# A nanobody against a DUF3303 domain-containing protein

The target is a DUF3303 domain-containing protein: MDAAILVHMKEGKTYEDWEELMLNAYDNRKEVEDGKIVYGKANDNTAIILRFDFDPAEMAKRLEDLEFMERVAEVVESREMFSLSPMQRP

The starting nanobody, numbered sequentially along the chain: DVQLVESGGGLVQPGGSLRLSCAASGFTIYDAAMGWFRQAPGKEREFIGAIAKGTNDKFYAISEKGRFTISRDNSKNTLYLQMNSLRPEDTAVYYCAKLNYFFSMDPEDVDYWGQGTLVTVSS

Predicted complex (target, then binder):
Amino acid sequence: MDAAILVHMKEGKTYEDWEELMLNAYDNRKEVEDGKIVYGKANDNTAIILRFDFDPAEMAKRLEDLEFMERVAEVVESREMFSLSPMQRP
Amino acid sequence: DVQLVESGGGLVQPGGSLRLSCAASGFTIYDAAMGWFRQAPGKEREFIGAIAKGTNDKFYAISEKGRFTISRDNSKNTLYLQMNSLRPEDTAVYYCAKLNYFFSMDPEDVDYWGQGTLVTVSS
Repeated sequence: MDAAILVHMKEGKTYEDWEELMLNAYDNRKEVEDGKIVYGKANDNTAIILRFDFDPAEMAKRLEDLEFMERVAEVVESREMFSLSPMQRP
Repeated sequence: DVQLVESGGGLVQPGGSLRLSCAASGFTIYDAAMGWFRQAPGKEREFIGAIAKGTNDKFYAISEKGRFTISRDNSKNTLYLQMNSLRPEDTAVYYCAKLNYFFSMDPEDVDYWGQGTLVTVSS
């Protein structure tokens, strides 16, 4: 599955706080290096991530990882995720 | 035991808005991944979006282009779908669903279905 994720920060938290958390979680540094994760700053309060070729069932299990989700909750207010499909142009 | 009851469907003009409700019983909605699907006449059930258990994380089908918003009210054990900028193509029966997991886009990954509520978008 491919997805776009909008990450909305809590008041008083920064993109850099989120970036530190994201890069140090699971295998995310390697996935960035491999081009499976592309990310950036959308504005001072919002990050955007593109994830390519991820397993939805495995990603859903990460949302049940309570220790990790507690750290996420200190920085992130909410996330909005959208499934992606390739542009179908000749 | 588990029951999902949708309401709020009806006739609406193109460009209009509508909020659907899904009253849940037999479980605590906050402890489950919940979603919305729809089925237009002669088509398969289509995933709209989901909200994760225990968080405000949301997942939407890209075809909605930000027109629909999922929310819940834990004190009322109720899931909502806010639909804006409605088009005739949105005409369908809308189903509330208790999902097996947050990314359950396939109807076969749904644990429990509601009865559906009809939305008709026509001038």

Every structure and every effect on binding here is computed, not measured, and reflects how a structure prediction model judges the interface.

## The CDR3 and CDR2 loops

Binder Ser104, in CDR3, has no lasting contact with the target. True or false: would S104W boost affinity?

False; predicted affinity goes down, and the starting design remains the incumbent. The mutant cannot be placed reliably on the target. A bulky ring may disturb the loop, but there are no contacts to confirm this.

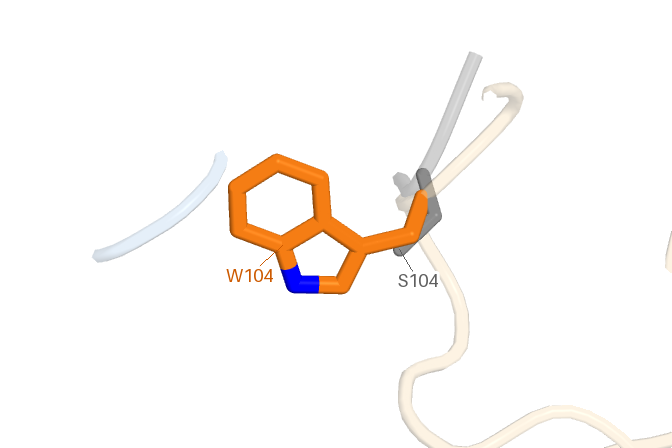
S104W, with no target residue near enough to draw, in the close-up colours of gray for the old side chain, orange for the new and blue for the target. Here and below, any dashes link polar atoms that lie close in one sampled model; the text counts only contacts that most of the models share.

Binder Asn56, in CDR2, only brushes target Ser78 and Arg79. In which direction does N56I shift affinity?

Upward; predicted affinity rises sharply, and this mutant becomes the incumbent. Ile56 rests against target Ala73, Ser78 and Arg79 and forms a backbone hydrogen bond with Arg79, while binder Asp57 gains contact with target Leu63. The branched, nonpolar side chain probably fits between the target's helix and strand, steadying the backbone pairing.

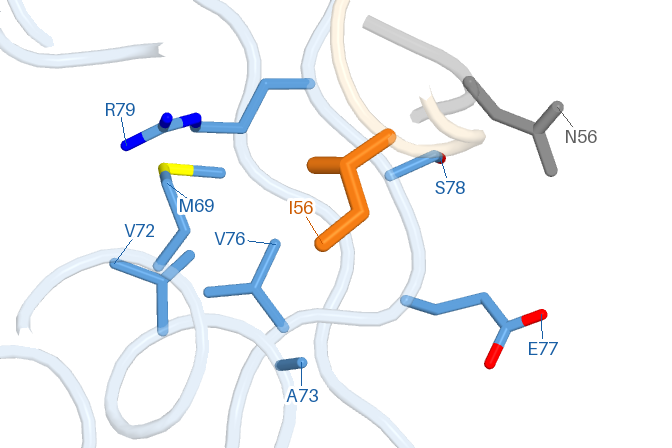
N56I beside target Ala73, Ser78 and Arg79.

Binder Tyr101, in CDR3, lies against the target's helical Pro56, Ala57 and Ala60. Is Y101H a good or bad idea for binding?

A good idea; modelled affinity rises, and the mutation is carried forward. His101 keeps only the contact with target Ala60. A smaller ring may sit more comfortably here, though the contacts alone do not explain the gain.

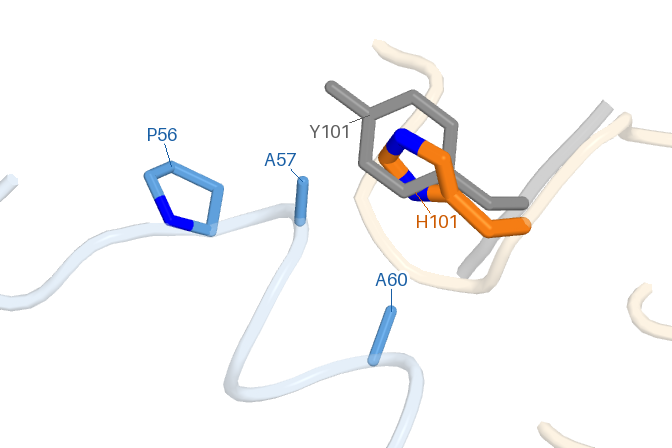
Y101H with target Pro56, Ala57 and Ala60.

## CDR2 along the target's strand

Binder Ile56 touches target Ala73, Ser78 and Arg79 and pairs with the Arg79 backbone. True or false: would I56L strengthen binding?

False; computed affinity falls, so Ile56 stays. Leu56 merely grazes target Glu77, Ser78 and Arg79 and loses the backbone bond. Binder Asp57 picks up a hydrogen bond to the target's Arg79 backbone but leaves Leu63. Leucine is about as large and nonpolar as isoleucine, so shape seems to matter.

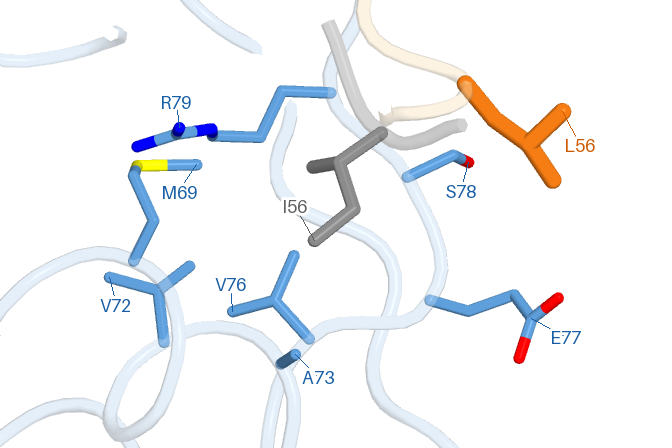
I56L near target Ala73, Glu77, Ser78 and Arg79.

In the binder's CDR2, Ala52 skims target Leu63, Lys58 pairs through its backbone with target Arg79 and Met81, and Phe59 covers target Met1, Met81, Phe82 and Ser83. Which way does A52M + K58Q + F59V move affinity?

Downward; affinity likely drops steeply, and the incumbent stands. No dependable bound arrangement emerges. Losing the aromatic ring at 59 or adding bulk at 52 could be responsible, but the mutations cannot be judged separately.

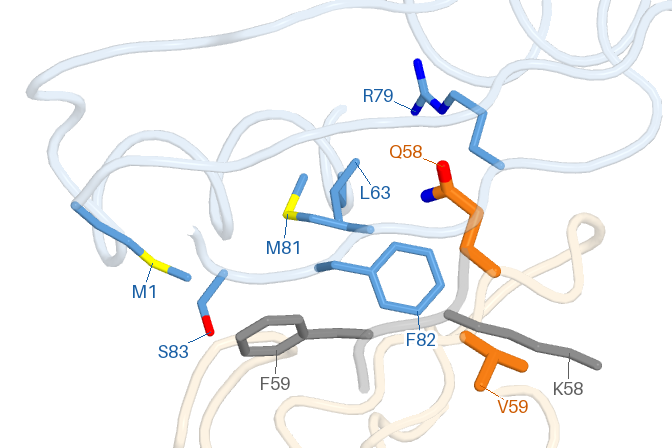
F59V and K58Q, laid onto the earlier design's pose, with target Met1, Arg79, Met81, Phe82 and Ser83.

Binder Asp57, in CDR2, contacts target Leu63 and Arg79 and forms a salt bridge with the arginine. How about D57S: good or bad for binding?

Bad; predicted binding drops a long way, and Asp57 is kept. Ser57 offers target Arg79 only a hydrogen bond. Binder Ile56 now reaches target Val76, and binder Phe103 reaches target Leu63, but these gains apparently cannot replace the lost charge pair and packing.

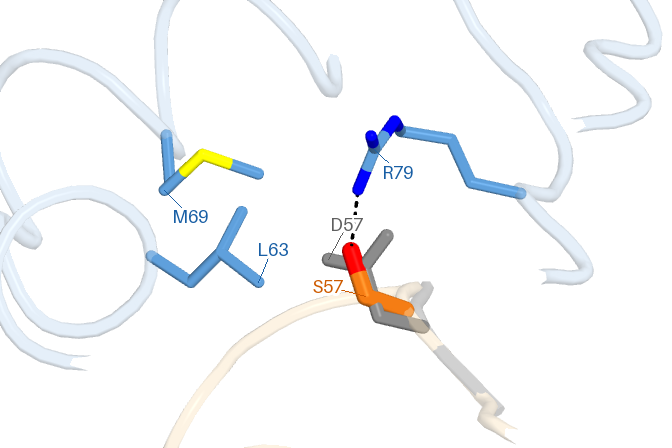
D57S among target Leu63, Met69 and Arg79.

Binder Asp57 pairs with the charge of target Arg79, binder Phe59 lies over target Met1 and Met81 to Ser83, and binder Phe102, in CDR3, meets target Leu63. True or false: would D57W + F59E + F102L raise affinity?

False; expected affinity falls heavily, and none of the mutations is kept. The modelled complex is too uncertain to read. Removing a salt bridge and putting a charge on a largely nonpolar patch are both plausible causes.

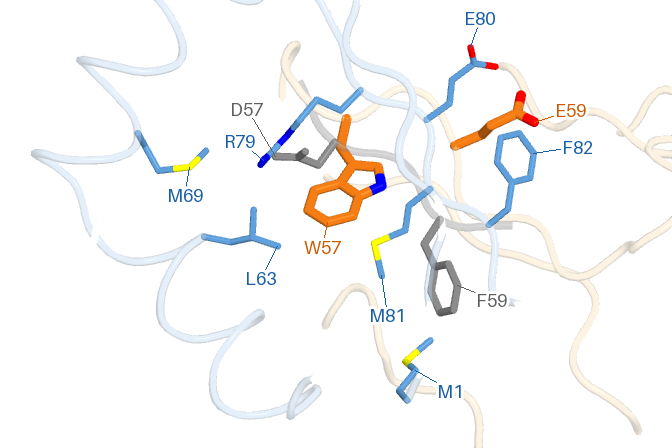
D57W and F59E with target Met1, Leu63, Arg79, Met81 and Phe82.

Binder Asp57 sits against target Leu63 and Arg79. In which direction does D57W alone shift affinity?

Downward; affinity likely drops by a large margin, leaving the incumbent in place. Again the binder finds no trustworthy position, so this mutation suffices for a large predicted loss without its earlier partners. Tryptophan lacks the negative charge and may also be too big.

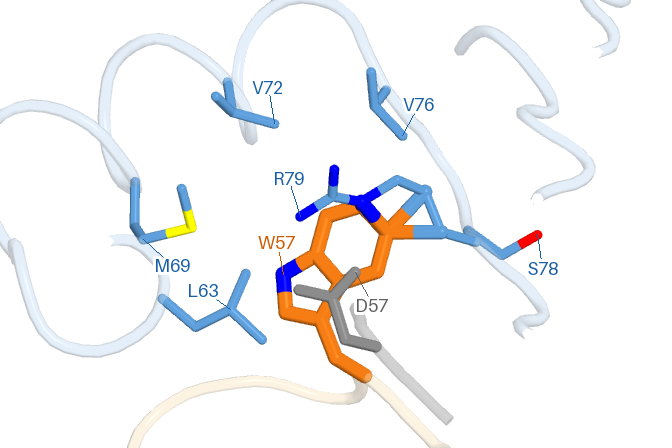
D57W near target Leu63, Met69, Val76 and Arg79.

Binder Ile56 and Asp57 both engage target Arg79 and residues near it, while binder Met105, in CDR3, touches target Met1. Is I56L + D57L + M105F a good idea or a bad one?

A bad one; computed binding is much weaker, and the incumbent holds. The prediction yields no reliable contacts. I56L is unfavorable alone, and losing the charge at 57 probably adds to the cost. The effect of M105F is unknown.

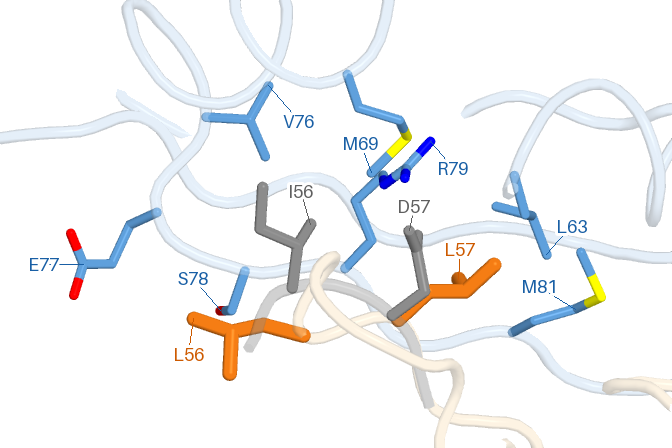
I56L and D57L beside target Leu63, Ser78, Arg79 and Met81.

## Side chains around the rim

Binder Asp31 in CDR1 and Asn100 in CDR3 make no consistent target contact, while binder Phe102 leans on target Leu63. True or false: would D31R + N100K + F102I boost affinity?

True; predicted affinity goes up, and all three mutations join the incumbent. Arg31 and Lys100 still lack steady partners, and Ile102 only grazes target Leu63 and Met81. Elsewhere, binder Ile56, Asp57 and Phe103 gain contact with target Met69, Met81 and Leu63, respectively, while binder Met105 leaves target Met1. A smaller residue at 102 may let its neighbours settle closer, and added positive charge may suit this acidic target, but no single mutation can take the credit.

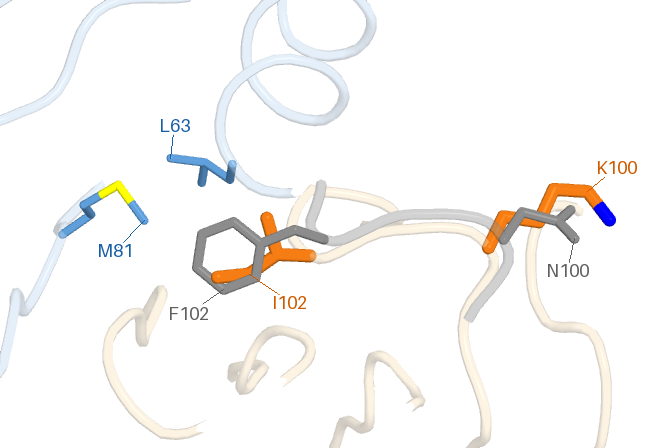
F102I and N100K with target Leu63 and Met81.

Binder Lys58 forms backbone hydrogen bonds with target Arg79 and Met81. Which way does K58R shift affinity?

Neither way; affinity is likely about the same, and Lys58 stays. Arg58 makes the same bonds, as one would expect when the main chain does the work and the side chain remains long and positive.

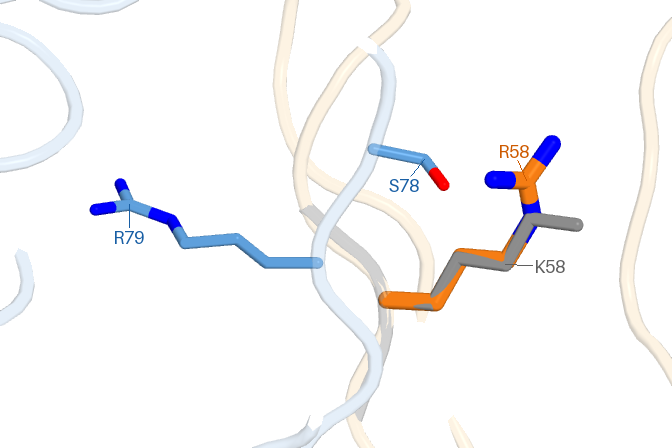
K58R next to target Ser78 and Arg79.

Binder Lys100 has no regular partner on the target. What about K100R: good idea or bad?

Neither, really; modelled binding holds steady, and the incumbent keeps Lys100. Arg100 also makes no lasting contact and carries the same charge, so the target probably meets much the same surface.

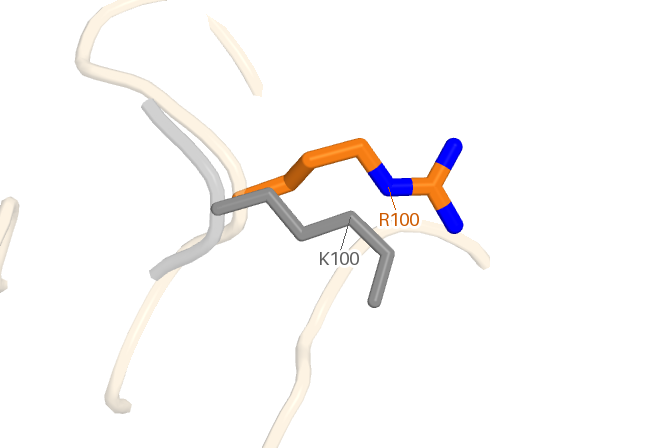
K100R, with no target residue within drawing range.

## Between the target's strand and helices

Binder Ile56 contacts target Met69, Ala73, Ser78 and Arg79, and binder Asp57 touches target Leu63 and Met81 while bridging to Arg79. In CDR3, binder Phe103 nestles among target Met1, Phe54, Pro56, Met59, Ala60, Leu63 and Met81. True or false: would I56F + D57L + F103L tighten binding?

False; predicted affinity plunges, and the incumbent is unchanged. Phe56 keeps its backbone bond and spreads toward target Val72 and Val76. Leu57 touches target Leu63 and Arg79 without a salt bridge, and Leu103 no longer reaches target Met1 or Phe54. Binder Ile102 gains contact with target Ala60, Leu63 and Glu64, but binder Lys53 loses its salt bridge to Glu64. The new packing seems not to repay these losses, although each mutation's share is unresolved.

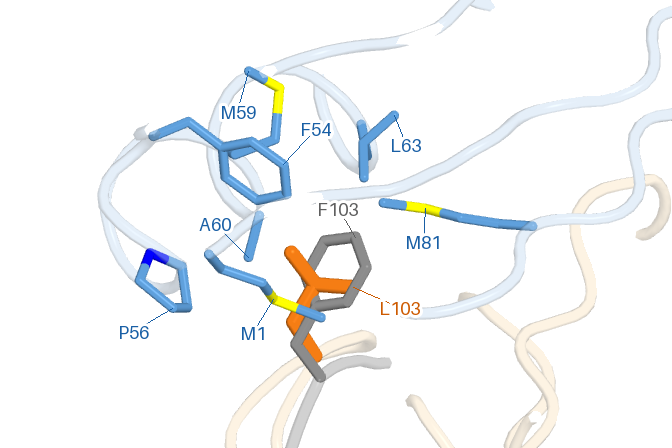
F103L among target Met1, Phe54, Pro56, Met59, Leu63 and Met81.

Binder Ile56 lies between target Ala73 and Arg79, binder Lys58 pairs with the target's strand, and binder Phe59 covers target Met1, Met81 and Ser83. In which direction does I56N + K58I + F59I move affinity?

Downward; affinity likely drops sharply, and the mutant is set aside. Asn56 hardly reaches target Arg79, Ile58 preserves the backbone bonds, and Ile59 retains only target Met81. Binder Asp57 loses target Leu63 and Met81, while binder Met105 regains target Met1. Reversing the favorable N56I probably accounts for part of the loss, and reduced coverage at 59 may contribute.

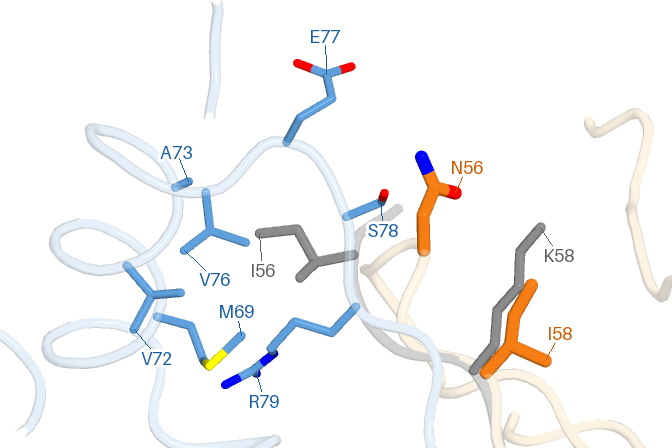
I56N and K58I with target Met69, Ala73, Ser78 and Arg79.

Binder Asp57 combines contact with target Leu63 and Met81 with its salt bridge to target Arg79. Is D57L by itself good or bad for binding?

Bad; expected binding is far weaker, so Asp57 remains. Leu57 rests against target Leu63 and Arg79 but cannot form the bridge. Binder Ile56 loses its packing against target Met69 and Arg79, though binder Met105 recovers target Met1. Since serine, tryptophan and leucine all fare poorly here, the missing charge is the likeliest common cause.

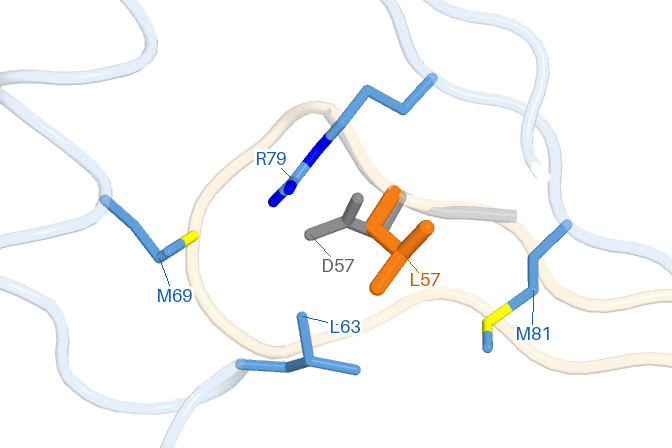
D57L with target Leu63, Met69, Arg79 and Met81.

Binder Lys53, in CDR2, lies against the target's helical Glu64 and forms a salt bridge with it. True or false: would K53T increase affinity?

False; computed affinity stays about level, and Lys53 is retained. Thr53 only skims target Leu63 and Glu64. This salt bridge appears dispensable, perhaps because water readily satisfies the separated charges.

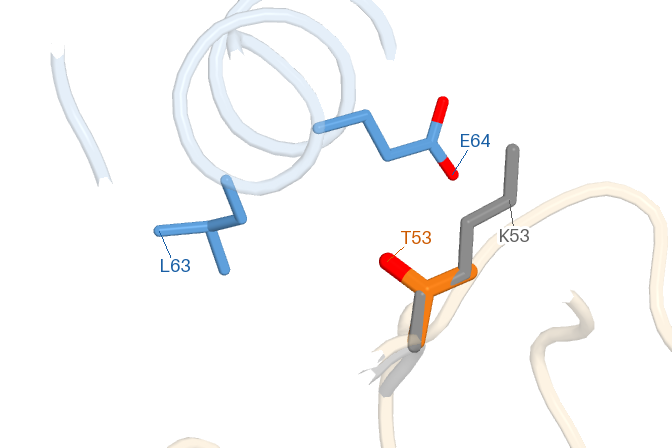
K53T beside target Leu63 and Glu64.

## The whole interface

The best design in the series carries D31R + N56I + N100K + Y101H + F102I. It is predicted to bind far better than the start, and its interface is modelled with confidence.

Its sequence is: DVQLVESGGGLVQPGGSLRLSCAASGFTIYRAAMGWFRQAPGKEREFIGAIAKGTIDKFYAISEKGRFTISRDNSKNTLYLQMNSLRPEDTAVYYCAKLKHIFSMDPEDVDYWGQGTLVTVSS

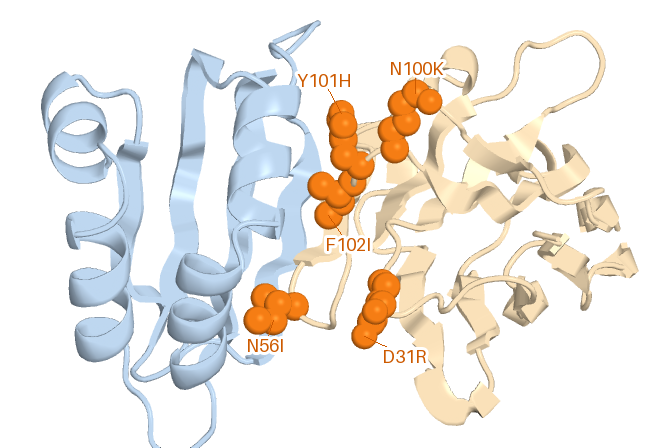
The final complex, with the target in pale blue, the binder in pale orange and the side chains that differ from the start as orange spheres.

The predictions favor a binder whose backbone pairs with the target's strand, with binder Ile56, Lys58 and Tyr60 hydrogen-bonding along target Arg79, Met81 and Ser83. The clearest side-chain preferences are isoleucine at binder position 56, between helix and strand, and aspartate at 57, opposite target Arg79.

They also appear to favor aromatic rings at binder positions 59 and 103, covering the nonpolar surface around target Met1 and Met81, although these positions change only alongside others. Histidine is preferred to tyrosine at 101, and D31R + N100K + F102I helps as a set. The binder tolerates threonine at 53 and arginine at 58 or 100.

On these predictions, avoid removing the negative charge at 57, placing asparagine or leucine at 56, or putting tryptophan at 104.